Target, a bacterial transposase-like Mu C-terminal domain-containing protein: MIDVYFRHLEQLLQQFPTIQSSTLTRKVYNATQGFITGSILFENGCRLDFIEVKDIDVQAKIKYRYQYMDSYQELVFRYDNAPHHQQLKTFPHHKHLPYPYGEQESEEPSLEDVLLEIAQYERREHPYERRVRGQN

Starting design, a 90-residue minibinder: PSELLDELIRIFQEYQGSSEVDDGELLRRALRILRRFASRTSDPRTRRDLRALIDFYQDVLKYDDDDDDGSSSSRWFKRLVRSVYRVLRQ

Folding the sequences together gives this model.
Amino acid sequence: MIDVYFRHLEQLLQQFPTIQSSTLTRKVYNATQGFITGSILFENGCRLDFIEVKDIDVQAKIKYRYQYMDSYQELVFRYDNAPHHQQLKTFPHHKHLPYPYGEQESEEPSLEDVLLEIAQYERREHPYERRVRGQN
Amino acid sequence: PSELLDELIRIFQEYQGSSEVDDGELLRRALRILRRFASRTSDPRTRRDLRALIDFYQDVLKYDDDDDDGSSSSRWFKRLVRSVYRVLRQ
Repeated sequence: MIDVYFRHLEQLLQQFPTIQSSTLTRKVYNATQGFITGSILFENGCRLDFIEVKDIDVQAKIKYRYQYMDSYQELVFRYDNAPHHQQLKTFPHHKHLPYPYGEQESEEPSLEDVLLEIAQYERREHPYERRVRGQN
Repeated sequence: PSELLDELIRIFQEYQGSSEVDDGELLRRALRILRRFASRTSDPRTRRDLRALIDFYQDVLKYDDDDDDGSSSSRWFKRLVRSVYRVLRQ
């Protein structure tokens, strides 16, 4: 049931305490097919925007995009399955990183995979913030 | 039932023979065929299930039209055909 899948995604967000606010919107068409979109603001000012086009009778998501941006709204990473990078072994699945890294191979992630990666990013950013102000 | 699938196959074959039909047009043509069949079928369960598919893929088209990546609807067409096959079987 697609409603069960979407409820799991909503409940998943509650397990990530650095989420400051979130807006999730879903549309259900039948027992198996639907859309969910989300806009998630983190306490560090970074933002995840995502969409999933889902049919629970199909193993892979029909379409997805997970875009994580820093507080200046610049890309940190994006996962999507837009069919533009046929040269990649994981086509149509891929990851975008900022210049100079660009498009890279990736397996299809879950929302949980993405949120765990964000949590790792947050931990790495915190060590840099401990520097004493005034050092030259 | 087989008439619907045969017509969907026919438009896909025409698409493969023409480089000028864009991916969104293929899916729009498929949806027109589905609407026509749904309006003529006497089975209310089949009509309801086809209407749900039509509504889902119409919204897929709206999303792809807003996407900057140049999208390909041919992947949606194949998924639509599989869904139609399932509806027609049960």

The site was a sheet where the target's Y29, F35, I51, V53 and I62 formed a hydrophobic patch, bordered by basic K27, K63 and R65 and a loop carrying N81 to H84. The binder's third helix laid F56, D59, V60 and Y63 across the sheet, while an acidic loop and the fourth helix met its edge. All structures and outcomes here were computed, and none was checked by experiment.

The first variant, F56Y, added a hydroxyl to a third-helix ring nestled among the target's Y29, Q33, G34, F35, V53 and I62. It scored below the starting design, which remained the baseline. The model could not place it confidently, so a poor fit for the hydroxyl was only a possible explanation.

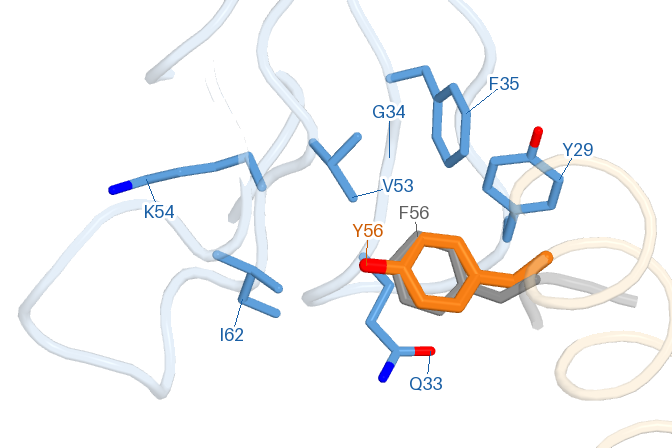
F56Y beside target Y29, F35, V53 and I62, with the old side chain gray, the new one orange and target residues blue. The close-ups each come from a single predicted structure, whose polar contacts are dashed; some don't hold up in repeat predictions, and the text doesn't count them.

D69E lengthened a binder loop residue that lay against the target's A82 and H84 and made a backbone hydrogen bond with the latter. The ranking hardly moved. E69 held no steady contact, while binder R79 reached target V58, suggesting that the original loop contacts were dispensable or offset.

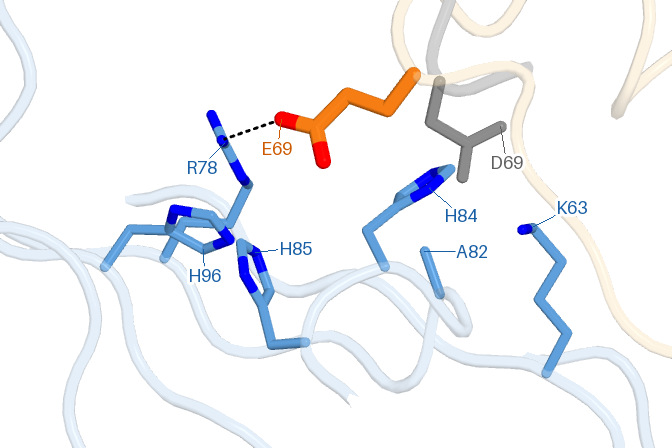
D69E with target R78, A82, H84 and H85.

T41S altered a binder loop position with no steady target contact, and the accompanying V60L enlarged a third-helix residue resting on target F35. Together they gave a large predicted gain and became the baseline. S41 stayed uninvolved, whereas L60 reached target V53, I62 and K63, and binder D69 and R75 lost contacts with the target's loop. Leucine's longer reach plausibly covered the patch better, but neither substitution was tested alone.

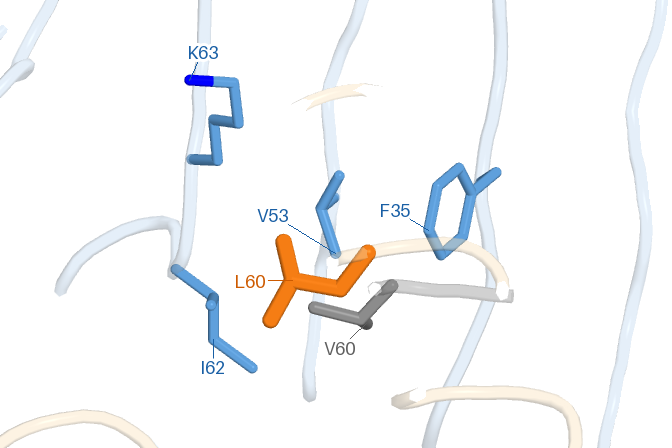
V60L among target F35, V53, I62 and K63.

In the third helix, A52V replaced an alanine that only grazed the target's Y29 and N30. This variant ranked far lower. V52 pressed against Y29 and some other contacts formed, but binder F56 lost target Q33, G34 and I62. The branched side chain may have nudged the helix and partly unseated F56.

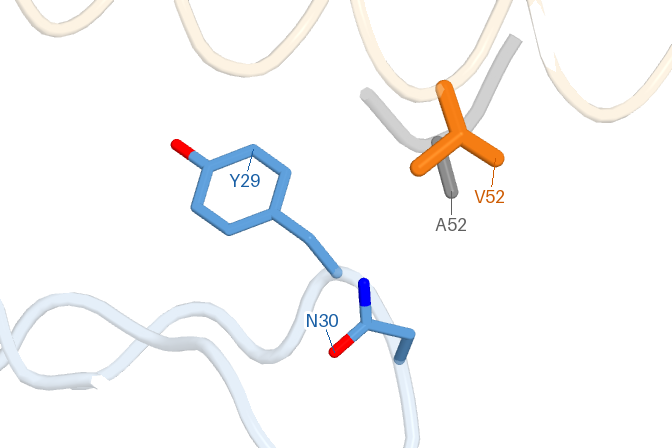
A52V next to target Y29 and N30.

D59N removed the charge from a third-helix residue that formed a salt bridge with target K27, hydrogen-bonded to Y29 and lay against Y29 and F35. The substitution was predicted to be very damaging, and no reliable bound arrangement emerged. Asparagine is nearly the same size as aspartate, so the carboxylate's pairing with K27 and Y29 was probably what mattered.

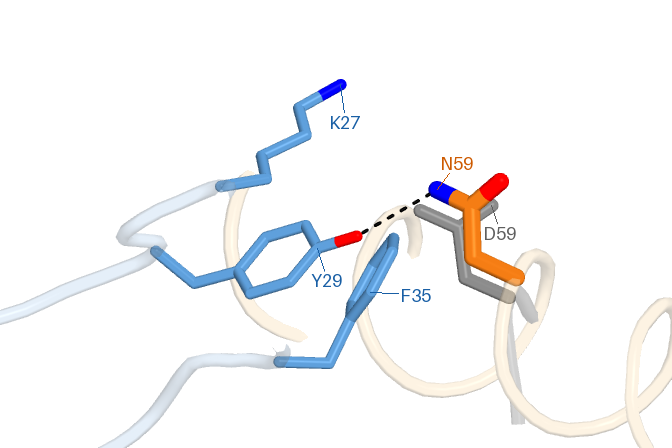
D59N with target K27, Y29 and F35.

L60I came with D66F. The binder's leucine had touched target V53, I62 and K63, and its loop aspartate had paired with target R65. The result was a large predicted loss. I60 kept only V53, F66 found no steady partner, and binder D59 came away from target F35. Poorer packing by a β-branched residue, the missing salt bridge, or both could have outweighed the contacts gained elsewhere.

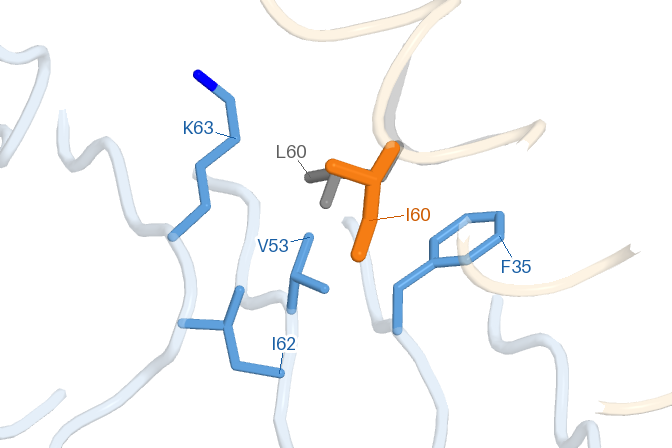
L60I among target F35, V53, I62 and K63.

F56Y was then made on the baseline containing L60, where the phenylalanine still occupied its original pocket. By the model, this variant was less likely to bind. Y56 hydrogen-bonded to the backbone of target K54 and kept most neighbors, but lost I62. The new bond may not have repaid the cost of accommodating a polar group in a mostly nonpolar space.

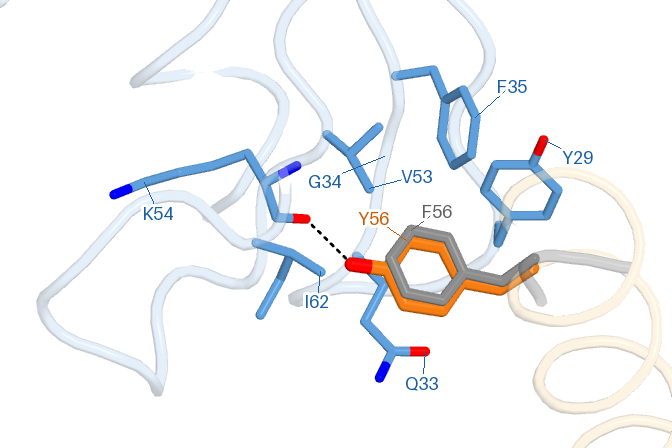
F56Y with target Y29, F35, V53, K54 and I62.

Two third-helix substitutions, L53T and Y63D, were combined. L53 had brushed target N30 and Q33, and Y63 had rested on target I51 and K63. The pair scored below the baseline. T53 made no steady contact, and D63 formed a salt bridge with K63 but gave up I51, while binder L60 lost K63. A charge pair may have been a poor exchange for aromatic packing, although threonine could also have weakened the helix.

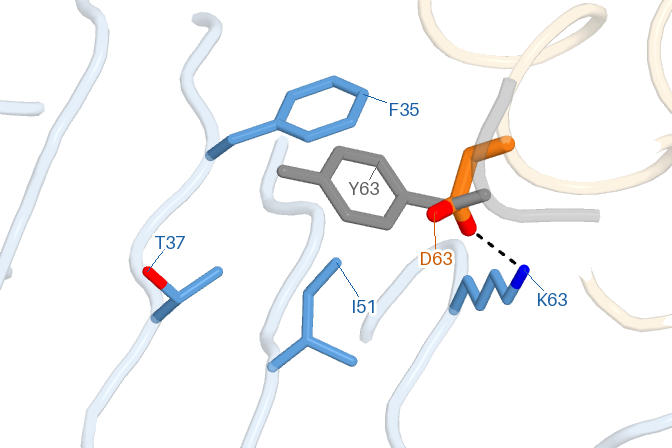
Y63D near target F35, T37, I51 and K63.

On the fourth helix, R79H replaced an arginine that only skimmed target V58 and I62. It ranked higher and joined T41S and V60L in the baseline. H79 lay against the target's I62 and D55 and hydrogen-bonded to that aspartate. Elsewhere, binder L60 reached target F35, and binder R75 and S83 hydrogen-bonded to the target's N81 backbone and Q33, respectively. A compact ring probably seated the helix better than a long, flexible side chain.

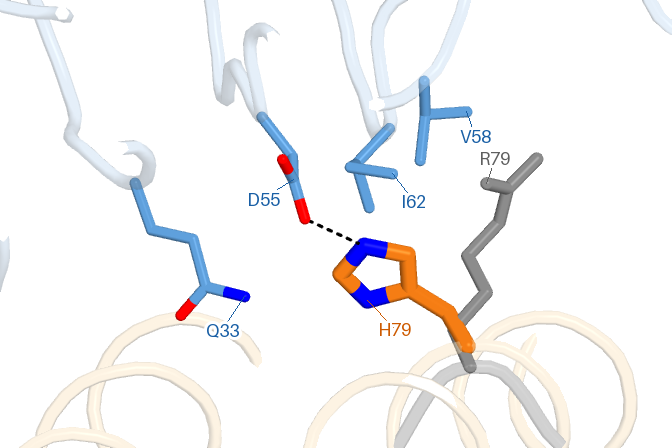
R79H with target Q33, D55, V58 and I62.

D66E lengthened a binder loop residue that had no steady target contact in this baseline. The variant scored about the same. E66 likewise found no partner, as might be expected of a conservative change in a mobile loop.

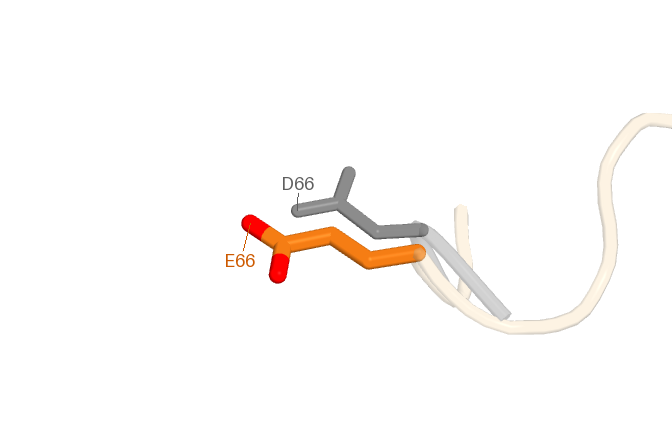
D66E, with no target residue near enough to be drawn.

R75M put an uncharged side chain on the fourth helix, where arginine had hydrogen-bonded to the backbone of target N81. It was predicted to be tolerated, without a gain. M75 leaned on target P83 instead, perhaps trading one modest peripheral contact for another.

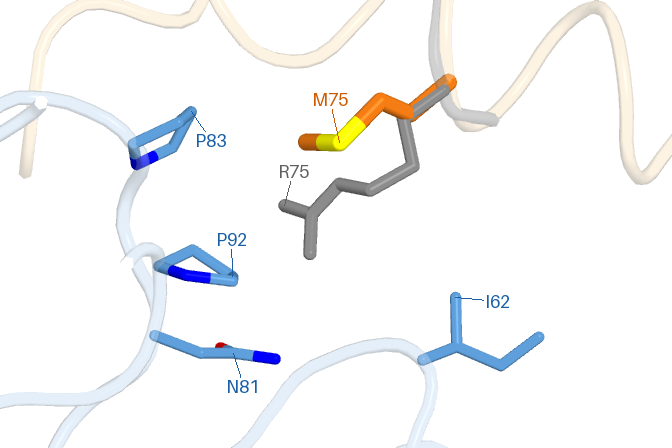
R75M near target I62, N81, P83 and P92.

Earlier in that helix, S72M enlarged a serine lying against target P83. The ranking was essentially unchanged. Methionine touched the same proline, and binder R75 lost its bond to target N81, so the extra bulk appeared to offer little.

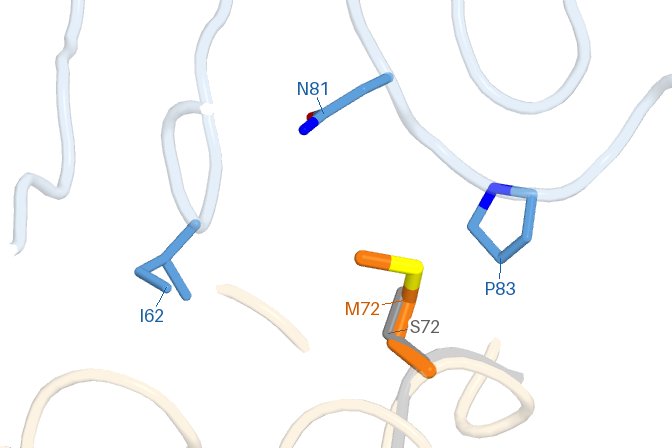
S72M near target I62, N81 and P83.

F56T and Y57K replaced adjacent aromatic residues on the third helix. F56 had contacted target Y29, Q33, G34, F35 and V53, while Y57 had just grazed Q33. The variant scored far below the baseline and could not be placed with confidence. Threonine was probably too small for the pocket, though a contribution from K57 could not be excluded.

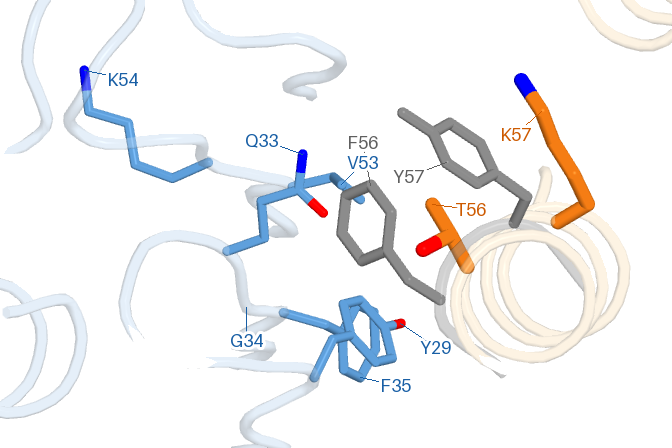
F56T and Y57K with target Y29, Q33, G34, F35 and V53.

F56G removed that same pocket side chain altogether, alongside D68L at a binder loop position that shared a backbone hydrogen bond with target H84. A large predicted loss followed. G56 scarcely reached target Y29, L68 had no steady contact, and binder L60 lost target F35, although binder D64 and D66 gained contacts. An empty pocket and a less stable helix were likely causes, but the effect of D68L was not separated.

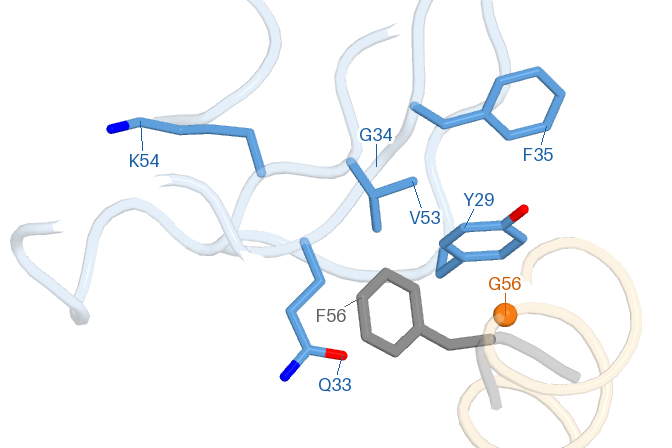
F56G with target Y29, Q33, G34, F35 and V53.

F56W, made alone, offered a larger ring to the pocket around target Y29, F35 and V53. By the model, it was far less likely to bind. W56 kept most of the phenylalanine's neighbors but lost F35, as did binder D59 and L60. The indole seemed to wedge the helix away from that part of the sheet.

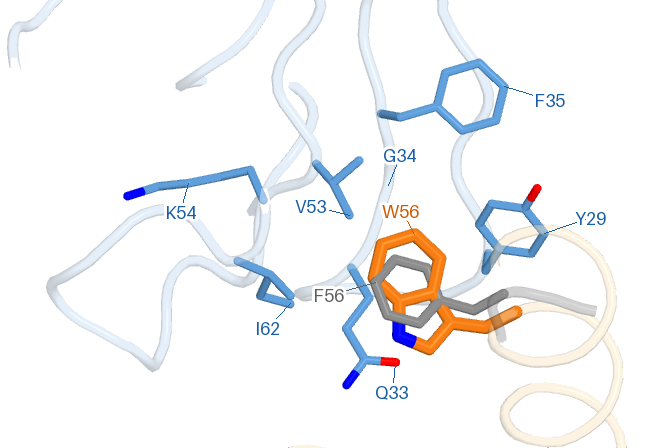
F56W among target Y29, Q33, F35, V53 and I62.

D67S and H79F changed the binder's loop and fourth helix. D67 had shared a backbone hydrogen bond with target H84, and H79 had touched target D55 and I62. The pair ranked about level with the baseline and was not carried forward. S67 had no steady contact, while F79 lay on target V58 and I62 without histidine's hydrogen bond. Ring packing may therefore have mattered more than that bond, though the paired substitution left this uncertain.

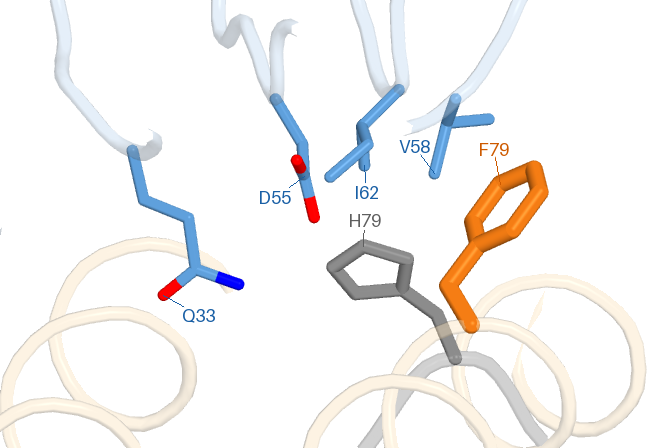
H79F with target Q33, D55, V58 and I62.

The best design carried T41S, V60L and R79H, ranked far above the start and had a confidently predicted interface: PSELLDELIRIFQEYQGSSEVDDGELLRRALRILRRFASRSSDPRTRRDLRALIDFYQDLLKYDDDDDDGSSSSRWFKHLVRSVYRVLRQ

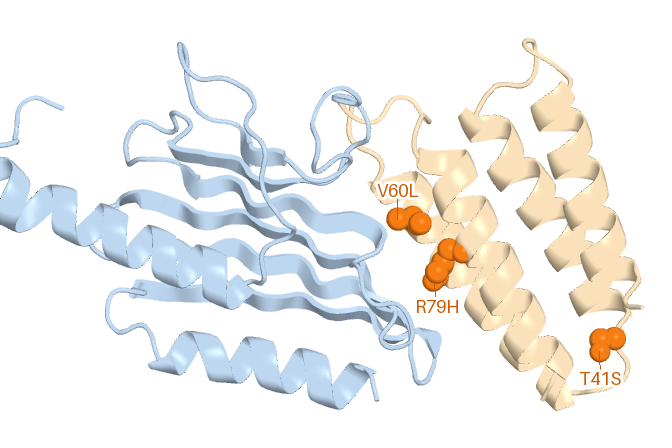
The final complex, with the target pale blue, the binder pale orange and side chains that differ from the start as orange spheres.

Against this target, the predictions favored a helix fitted closely to the hydrophobic sheet. Its core was phenylalanine at binder position 56, with aspartate at 59 facing target K27 and Y29, and a small alanine at 52. Paired substitutions also supported leucine at 60 and tyrosine at 63. On the fourth helix, the model preferred a compact ring at 79 against target I62, while the changes tried at 67, 69, 72 and 75, and D66E, made little difference. The predictions argued against making F56 larger, smaller or more polar, neutralizing D59, or crowding position 52, and extra contacts at the rim did not make up for disturbing this core.